The starting design was a 123-residue nanobody directed at a Thoeris anti-defense 2-like domain-containing protein from Staphylococcus.

Target sequence: MNIQEATKLAMKQGKAIYRKDLRNEGLRGEILPTNDPFHGMIYTIADKKSYKQRWQPMAEDLISNEWFVLGE

Starting nanobody, numbered sequentially along the chain: QVQLVESGGGLVQAGGSLRLSCAASGSLSDYVTMGWYRQAPGKERELVAAINYDGEIYYADSVKGRFTISRDNAKNTVYLQMNSLKPEDTAVYYCNFRDYYYEDDDPYYRLYWGKGTPVTVSS

Folding the sequences together gives this model.
């Protein structure tokens, strides 16, 4: 999926998205997409008990087709 | 299951005040964002005010200085004090809770919405 498709599906389910290509290389980035005015796109790998870190995307993240929805 | 129950809406004259309340039944995490949205006829739903689990507060520019959001964590309740009401504030007001949690090491959130409480401000 591209990021638009993955984000839409994840928001409907309240789930995180990840890049499968990065995960296959051992990179553990999970993004919880929200319209929450305090958080927005939350980067969650660094702190599982706190939702403090905002995602800082790279340009390649925005054009990737390797996006998937995490979990159930 | 979590259910949200809103109260405090009604008809009020311009310049008047109303206090909205929204209480959640059921179990929530320690990481809940609470907020108030409104939708006027023929308009899109807009965020009015929100309060984060760490106490950070947001107001829309149109209500800043007139509306005050607060929460009572012991009661899982959010409040909206609406002062100096204008006819432009006429809308159905909805409360929203976003509950952040982990399940099997995966991050999630769940959204809960109230049914809405009508507010009418007459001139």
């Amino acid at each position: 999926m591209n990021i638009q498709e993955a984000t839409k599906l994840a928001m409907k389910q309240g789930k995180a998205i990840y890049r499968k290509d990065l995960r296959n290389e051992g990179l553990r980035g999970e993004i919880l997409p929200t319209n929450d005015p305090f958080h927005g796109m939350i980067y969650t790998i660094a702190d599982k008990k706190s939702y403090k870190q905002r995602w800082q995307p790279m340009a390649e993240d925005l054009i990737s087709n390797e996006w998937f929805v995490l979990g159930e | 299951q979590v259910q949200l129950v809103e109260s405090g809406g009604g008809l009020v004259q311009a310049g008047g005040s109303l206090r909205l309340s929204c209480a959640a039944s059921g179990s929530l995490s320690d990481y809940v964002t609470m907020g108030w949205y409104r939708q006027a006829p023929g308009k899109e739903r807009e965020l009015v005010a929100a309060i984060n689990y760490d106490g950070e507060i947001y107001y829309a520019d149109s209500v800043k200085g007139r509306f005050t959001i607060s929460r009572d964590n012991a009661k899982n309740t959010v409040y909206l004090q609406m002062n100096s009401l204008k006819p432009e504030d006429t809308a159905v007001y909805y409360c929203n809770f976003r509950d952040y949690y982990y399940e099997d090491d995966d991050p999630y959130y769940r959204l809960y919405w109230g049914k809405g409480t009508p507010v009418t401000v007459s001139s």

The nanobody's CDR3 lay across the target's strands, with Y100 touching target L32, H39, I42 and Y51 and hydrogen-bonding to target D36. Binder T33 and R98 also engaged D36, while CDR2 gathered around target F38. All structures, and the effect of every swap in the nanobody, were predicted computationally rather than measured.

The first variant swapped Y to I at position 53 and Y to V at position 58. The predicted effect on binding was neutral. Both lay in CDR2: I53 let go of target H39, and V58 lost target P37 but kept F38. Neither ring appeared essential.

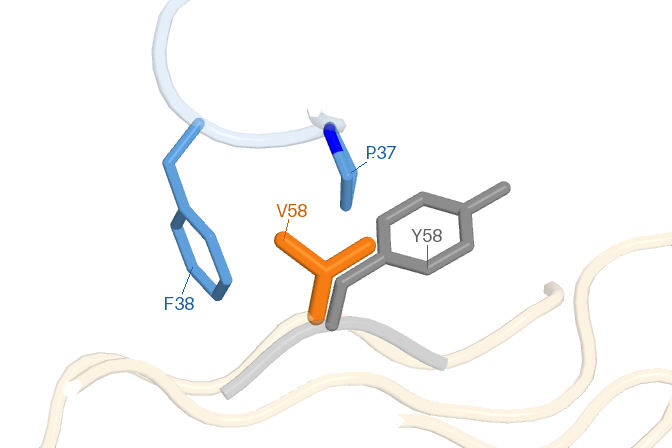
Y to V at position 58 beside target P37 and F38, with the old side chain gray, the new one orange and target residues blue. Dashes in these pictures mark polar contacts in a single prediction; the text goes by what most predictions agree on, which may be fewer bonds.

Another variant combined T to S at position 33, Y to W at 58, Y to V at 100 and Y to Q at 109. Against the starting design, its predicted binding was weaker. W58 kept its contacts, but S33, in CDR1, lost its hydrogen bond to target D36 and its contact with F38. V100 reached only target L32, and Q109 lost target T34. Smaller side chains around D36 plausibly contributed.

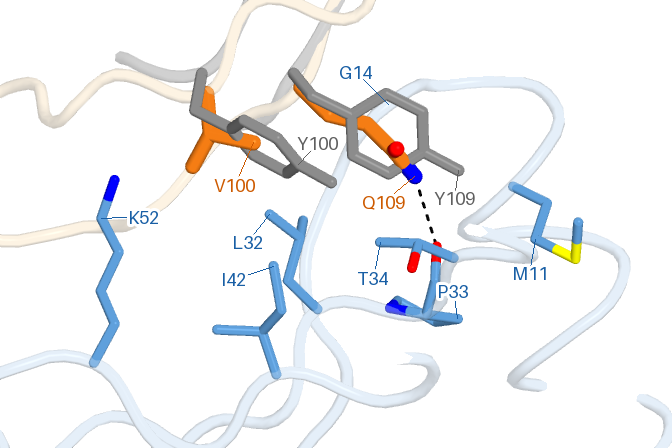
Y to Q at position 109 and Y to V at 100, with target G14, L32, T34 and I42.

Swapping A to S at position 50, Y to F at 53 and Y to F at 100 was predicted to be highly detrimental. No reliable pose emerged. The swaps placed a hydroxyl beside target F38 and removed hydroxyls near target H39 and D36, but their effects could not be separated.

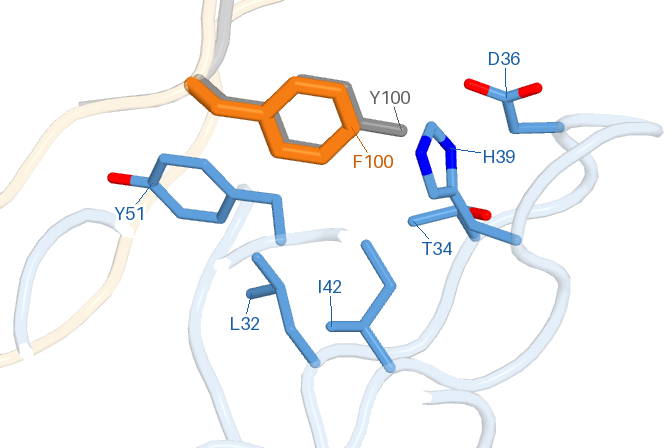
Y to F at position 100, with target L32, D36, H39 and I42.

Together, N to M at position 52, Y to S at 100 and Y to L at 102 probably lowered affinity sharply, per the model. The complex could not be placed with confidence. Binder N52 had touched target F38, and binder Y102 target K48 and Y51. Serine was presumably too small to replace the broad packing of binder Y100.

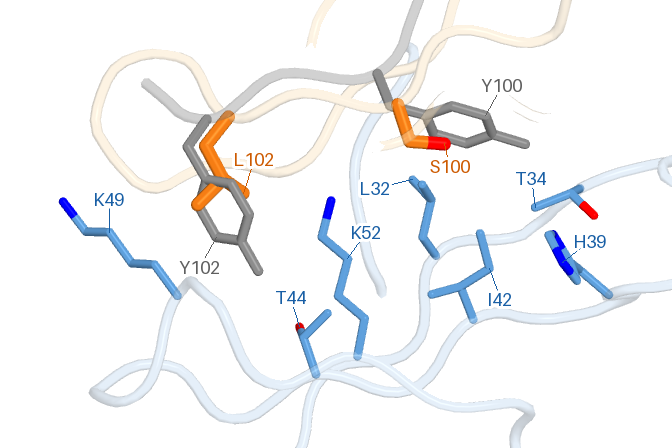
Y to S at position 100 and Y to L at 102, with target L32, I42 and T44.

Three CDR3 swaps, Y to E at position 102, D to S at 106 and Y to L at 108, made predicted binding no different. E102 kept target K48 but lost Y51, and L108 still met target K15. S106 removed a negative charge near target E30 but only grazed L70, so gains and losses may have cancelled.

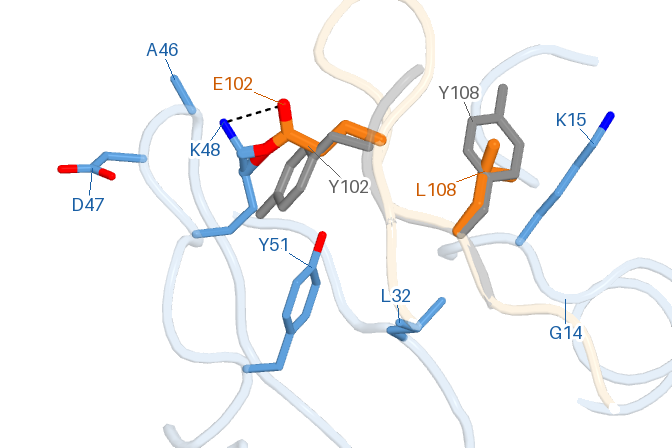
Y to E at position 102 and Y to L at 108, with target K15, K48 and Y51.

The variant with Y to F at position 31 and Y to P at 108 was predicted to bind far worse. Its pose was uncertain. Binder Y31 had rested on target Y51, and binder Y108 on target K15. Since leucine had been tolerated at 108, proline's backbone constraint was a possible cause.

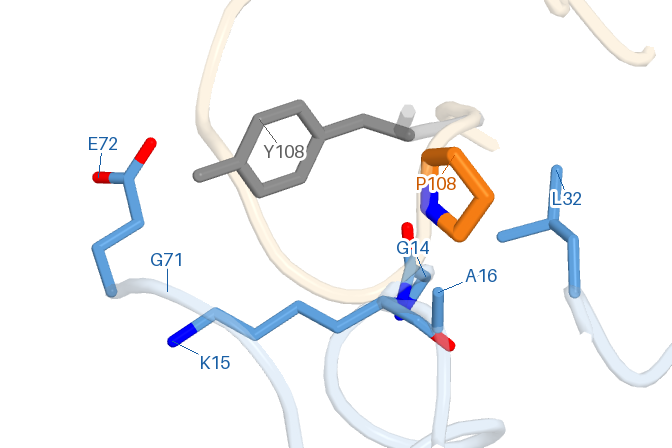
Y to P at position 108, overlaid on the earlier design's pose near target G14, K15 and A16.

Pairing Y to E at position 102 with Y to R at 109 had a strongly negative effect on predicted binding. No dependable pose was found. E102 had been tolerated before, so suspicion fell on R109, which put a charge where tyrosine had packed against target G14, L32 and T34.

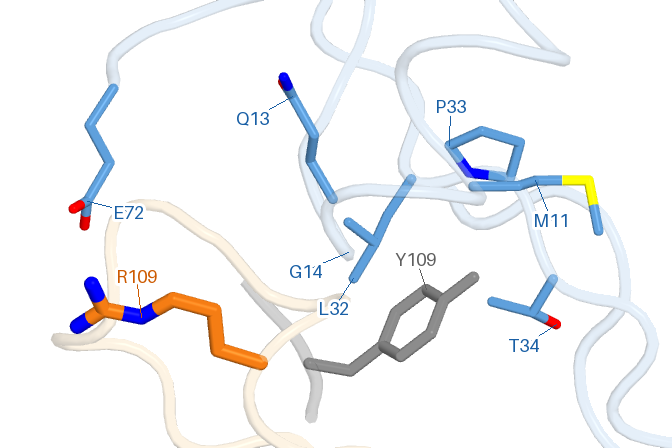
Y to R at position 109, overlaid on the earlier design's pose near target G14, L32 and T34.

With Y to F at both positions 53 and 102, the variant and the starting design were expected to bind about equally. F53 still touched target H39. F102 lost target K48 but packed against target Y51 and made a backbone hydrogen bond to it. Both hydroxyls seemed dispensable.

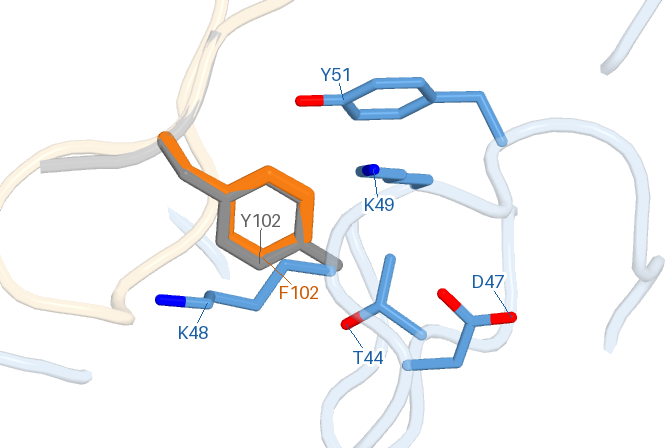
Y to F at position 102, with target K48 and Y51.

The combination of Y to N at position 31, I to Y at 57, Y to F at 102 and Y to R at 109 was detrimental to modelled binding. N31 lost target Y51, as did binder Y100 and Y101, while Y57 only brushed target F38. F102 shifted to target I42, T44 and K52. R109 hydrogen-bonded to the backbone of target M11 but gave up P33 and T34. The new contacts apparently did not repay the losses.

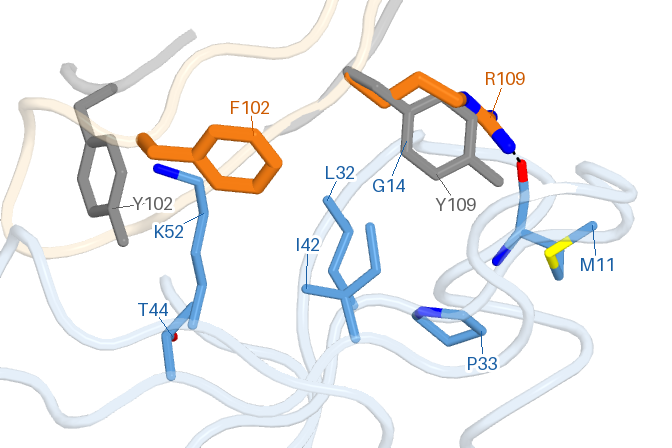
Y to R at position 109 and Y to F at 102, with target M11, L32, I42 and T44.

Swapping A to M at position 50 and Y to H at 53 probably reduced affinity, according to the prediction. M50 reached target P37 as well as F38, whereas H53 lost target H39. Losing H39 had been tolerated with isoleucine, so the contacts did not explain the decline.

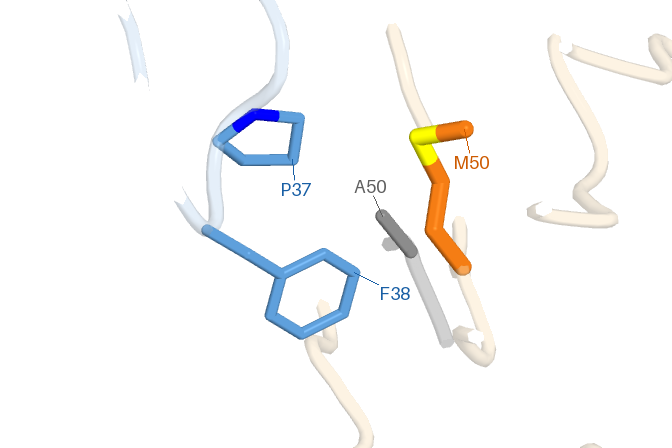
A to M at position 50, with target P37 and F38.

A to V at position 50, Y to W at 100 and Y to F at 109 made predicted binding much weaker. No pose was trustworthy. Added bulk against target F38 or near target L32 and I42 may have crowded the interface, and F109 lacked the hydroxyl that probably bonded to the backbone of target P33.

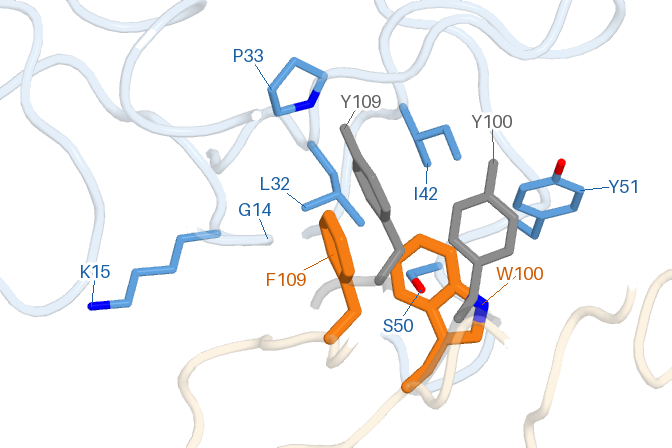
Y to W at position 100 and Y to F at 109, with target L32, P33 and I42.

A variant carrying Y to K at position 53, Y to W at 100 and Y to L at 109 was modelled as binding far worse. It also lacked a settled pose. K53 introduced a charge near target H39, and L109 removed a ring beside target L32. The recurrence of W100 suggested, without proving, that tryptophan fitted poorly.

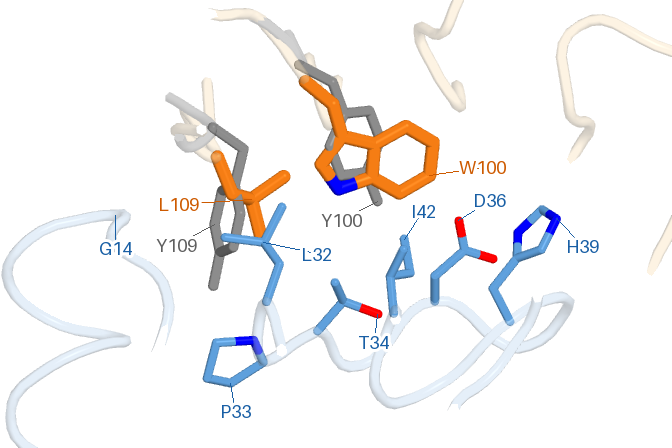
Y to W at position 100 and Y to L at 109, with target L32, T34, D36 and H39.

The predicted effect of Y to L at positions 100 and 102, E to D at 103 and P to N at 107 was strongly negative. The binding geometry was unresolved. Binder E103 had held no stable contact, and binder P107 had touched target T44. Leucine at 100 offered neither a ring nor a hydrogen bond to target D36, a plausible cost.

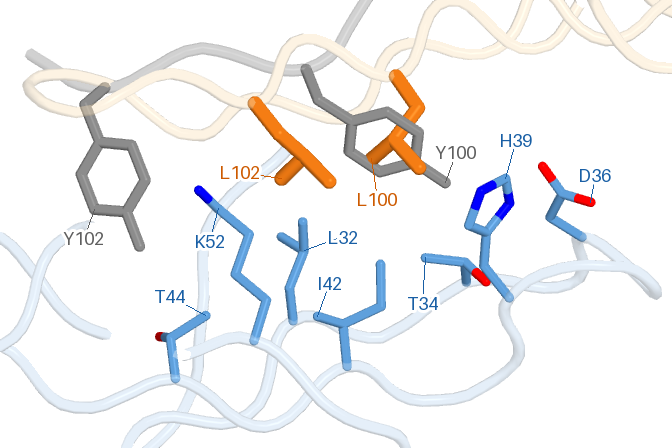
Y to L at positions 100 and 102, with target L32, D36, I42 and T44.

The next variant combined Y to D at position 31, Y to F at 100, D to H at 106 and Y to M at 109. Its predicted binding roughly matched the starting design's. D31 traded target Y51 for a salt bridge with target K52, and H106 hydrogen-bonded to target E30. F100 packed against target L32, T34, D36 and I42 without tyrosine's hydrogen bond, and M109 kept the backbone bond to target G14. The new polar pairs may have offset the lost hydroxyls.

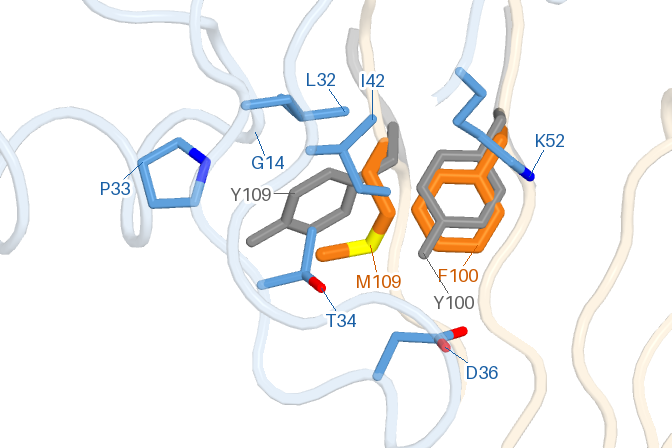
Y to F at position 100 and Y to M at 109, with target G14, L32, D36 and I42.

Swapping Y to W at position 102 and P to L at 107 was predicted to be highly beneficial. W102 left target Y51 and lay against T44, K48 and K49. Where proline had touched only target T44, L107 also reached L32, I42 and Y51. Fuller coverage of this largely nonpolar patch probably outweighed the contacts with target Y51 that binder Y100 and Y101 lost. This variant became the best design so far.

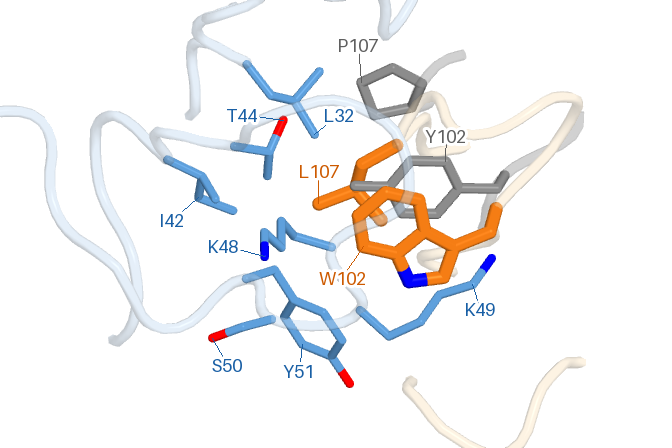
Y to W at position 102 and P to L at 107, with target L32, I42, T44 and K49.

On that background, Y to H at position 53, Y to S at 58 and L to A at 107 probably lowered affinity, per the model. H53 lost packing on target H39 and Y51 and barely reached K52, while S58 lost target P37. A107 only skimmed the target strands, consistent with leucine's bulk mattering there.

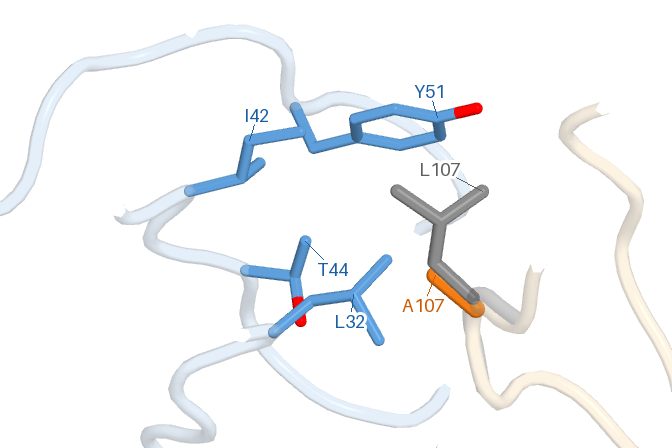
L to A at position 107, with target L32, I42, T44 and Y51.

Applied to the best design so far, Y to D at position 31, I to E at 57 and D to E at 105 made predicted binding stronger. D31 formed a salt bridge with target K52, which binder D54 relinquished. E57 remained marginal to target F38. The longer E105 lost target D47 but formed a salt bridge with target R28. Better charge pairing may have helped, and all three swaps were carried forward.

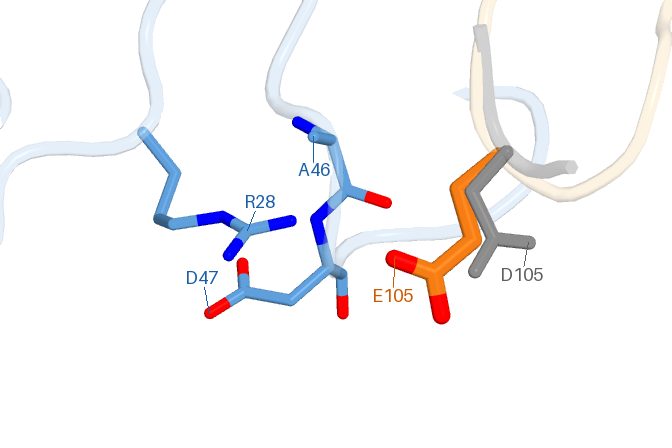
D to E at position 105, with target R28, A46 and D47.

A variant adding Y to L at position 58, R to K at 98, D to H at 106 and Y to L at 109 was predicted to bind better than the best design so far. L58 kept target F38, and K98 packed against target D36, which arginine by then only grazed. H106 replaced a like-charge encounter with target E30 by a hydrogen bond. L109 lost the bond to target P33 but kept the backbone bond to G14 and packing on L32 and T34. Binder Y100 gained packing on target T34 and D36. No swap could be credited alone, and all four were kept.

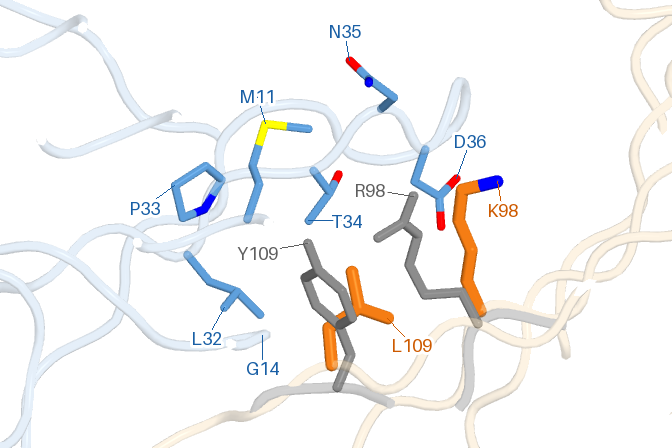
Y to L at position 109 and R to K at 98, with target G14, L32, T34 and D36.

That variant was the best overall, with a confidently modelled interface and far stronger predicted binding than the starting design.

Final sequence: QVQLVESGGGLVQAGGSLRLSCAASGSLSDDVTMGWYRQAPGKERELVAAINYDGEELYADSVKGRFTISRDNAKNTVYLQMNSLKPEDTAVYYCNFKDYYWEDEHLYLRLYWGKGTPVTVSS

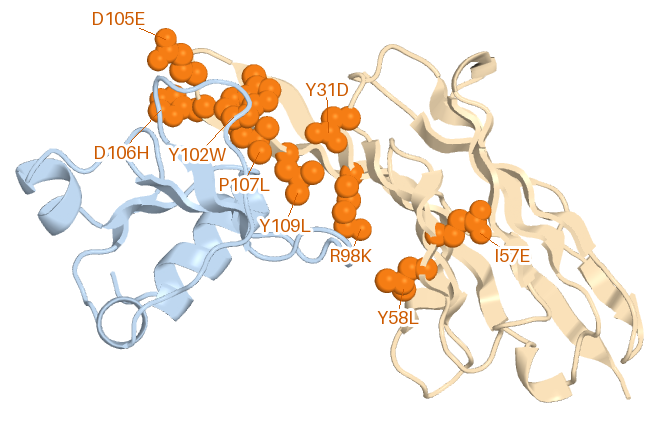
The final complex, with the target pale blue, the binder pale orange and side chains that differ from the start as orange spheres.

The predictions favored a CDR3 that covered target L32, I42 and T44 with tyrosine at binder position 100, tryptophan at 102 and leucine at 107. Binder position 109 held target G14 through its backbone and could accommodate leucine or methionine. Target D36 was met by binder T33, Y100 and K98, and target F38 by binder A50, N52, E56 and L58. At the edges, the favored design placed aspartate at 31 against target K52 and histidine at 106 against target E30. Its E105 lay by target D47 and K49, without a lasting salt bridge to R28.

The predictions argued against replacing binder A50, or replacing Y100 with anything except perhaps phenylalanine. They also disfavored histidine at 53, alanine at 107, proline at 108 and arginine at 109. Because swaps were always tested in groups, each preference remained an inference.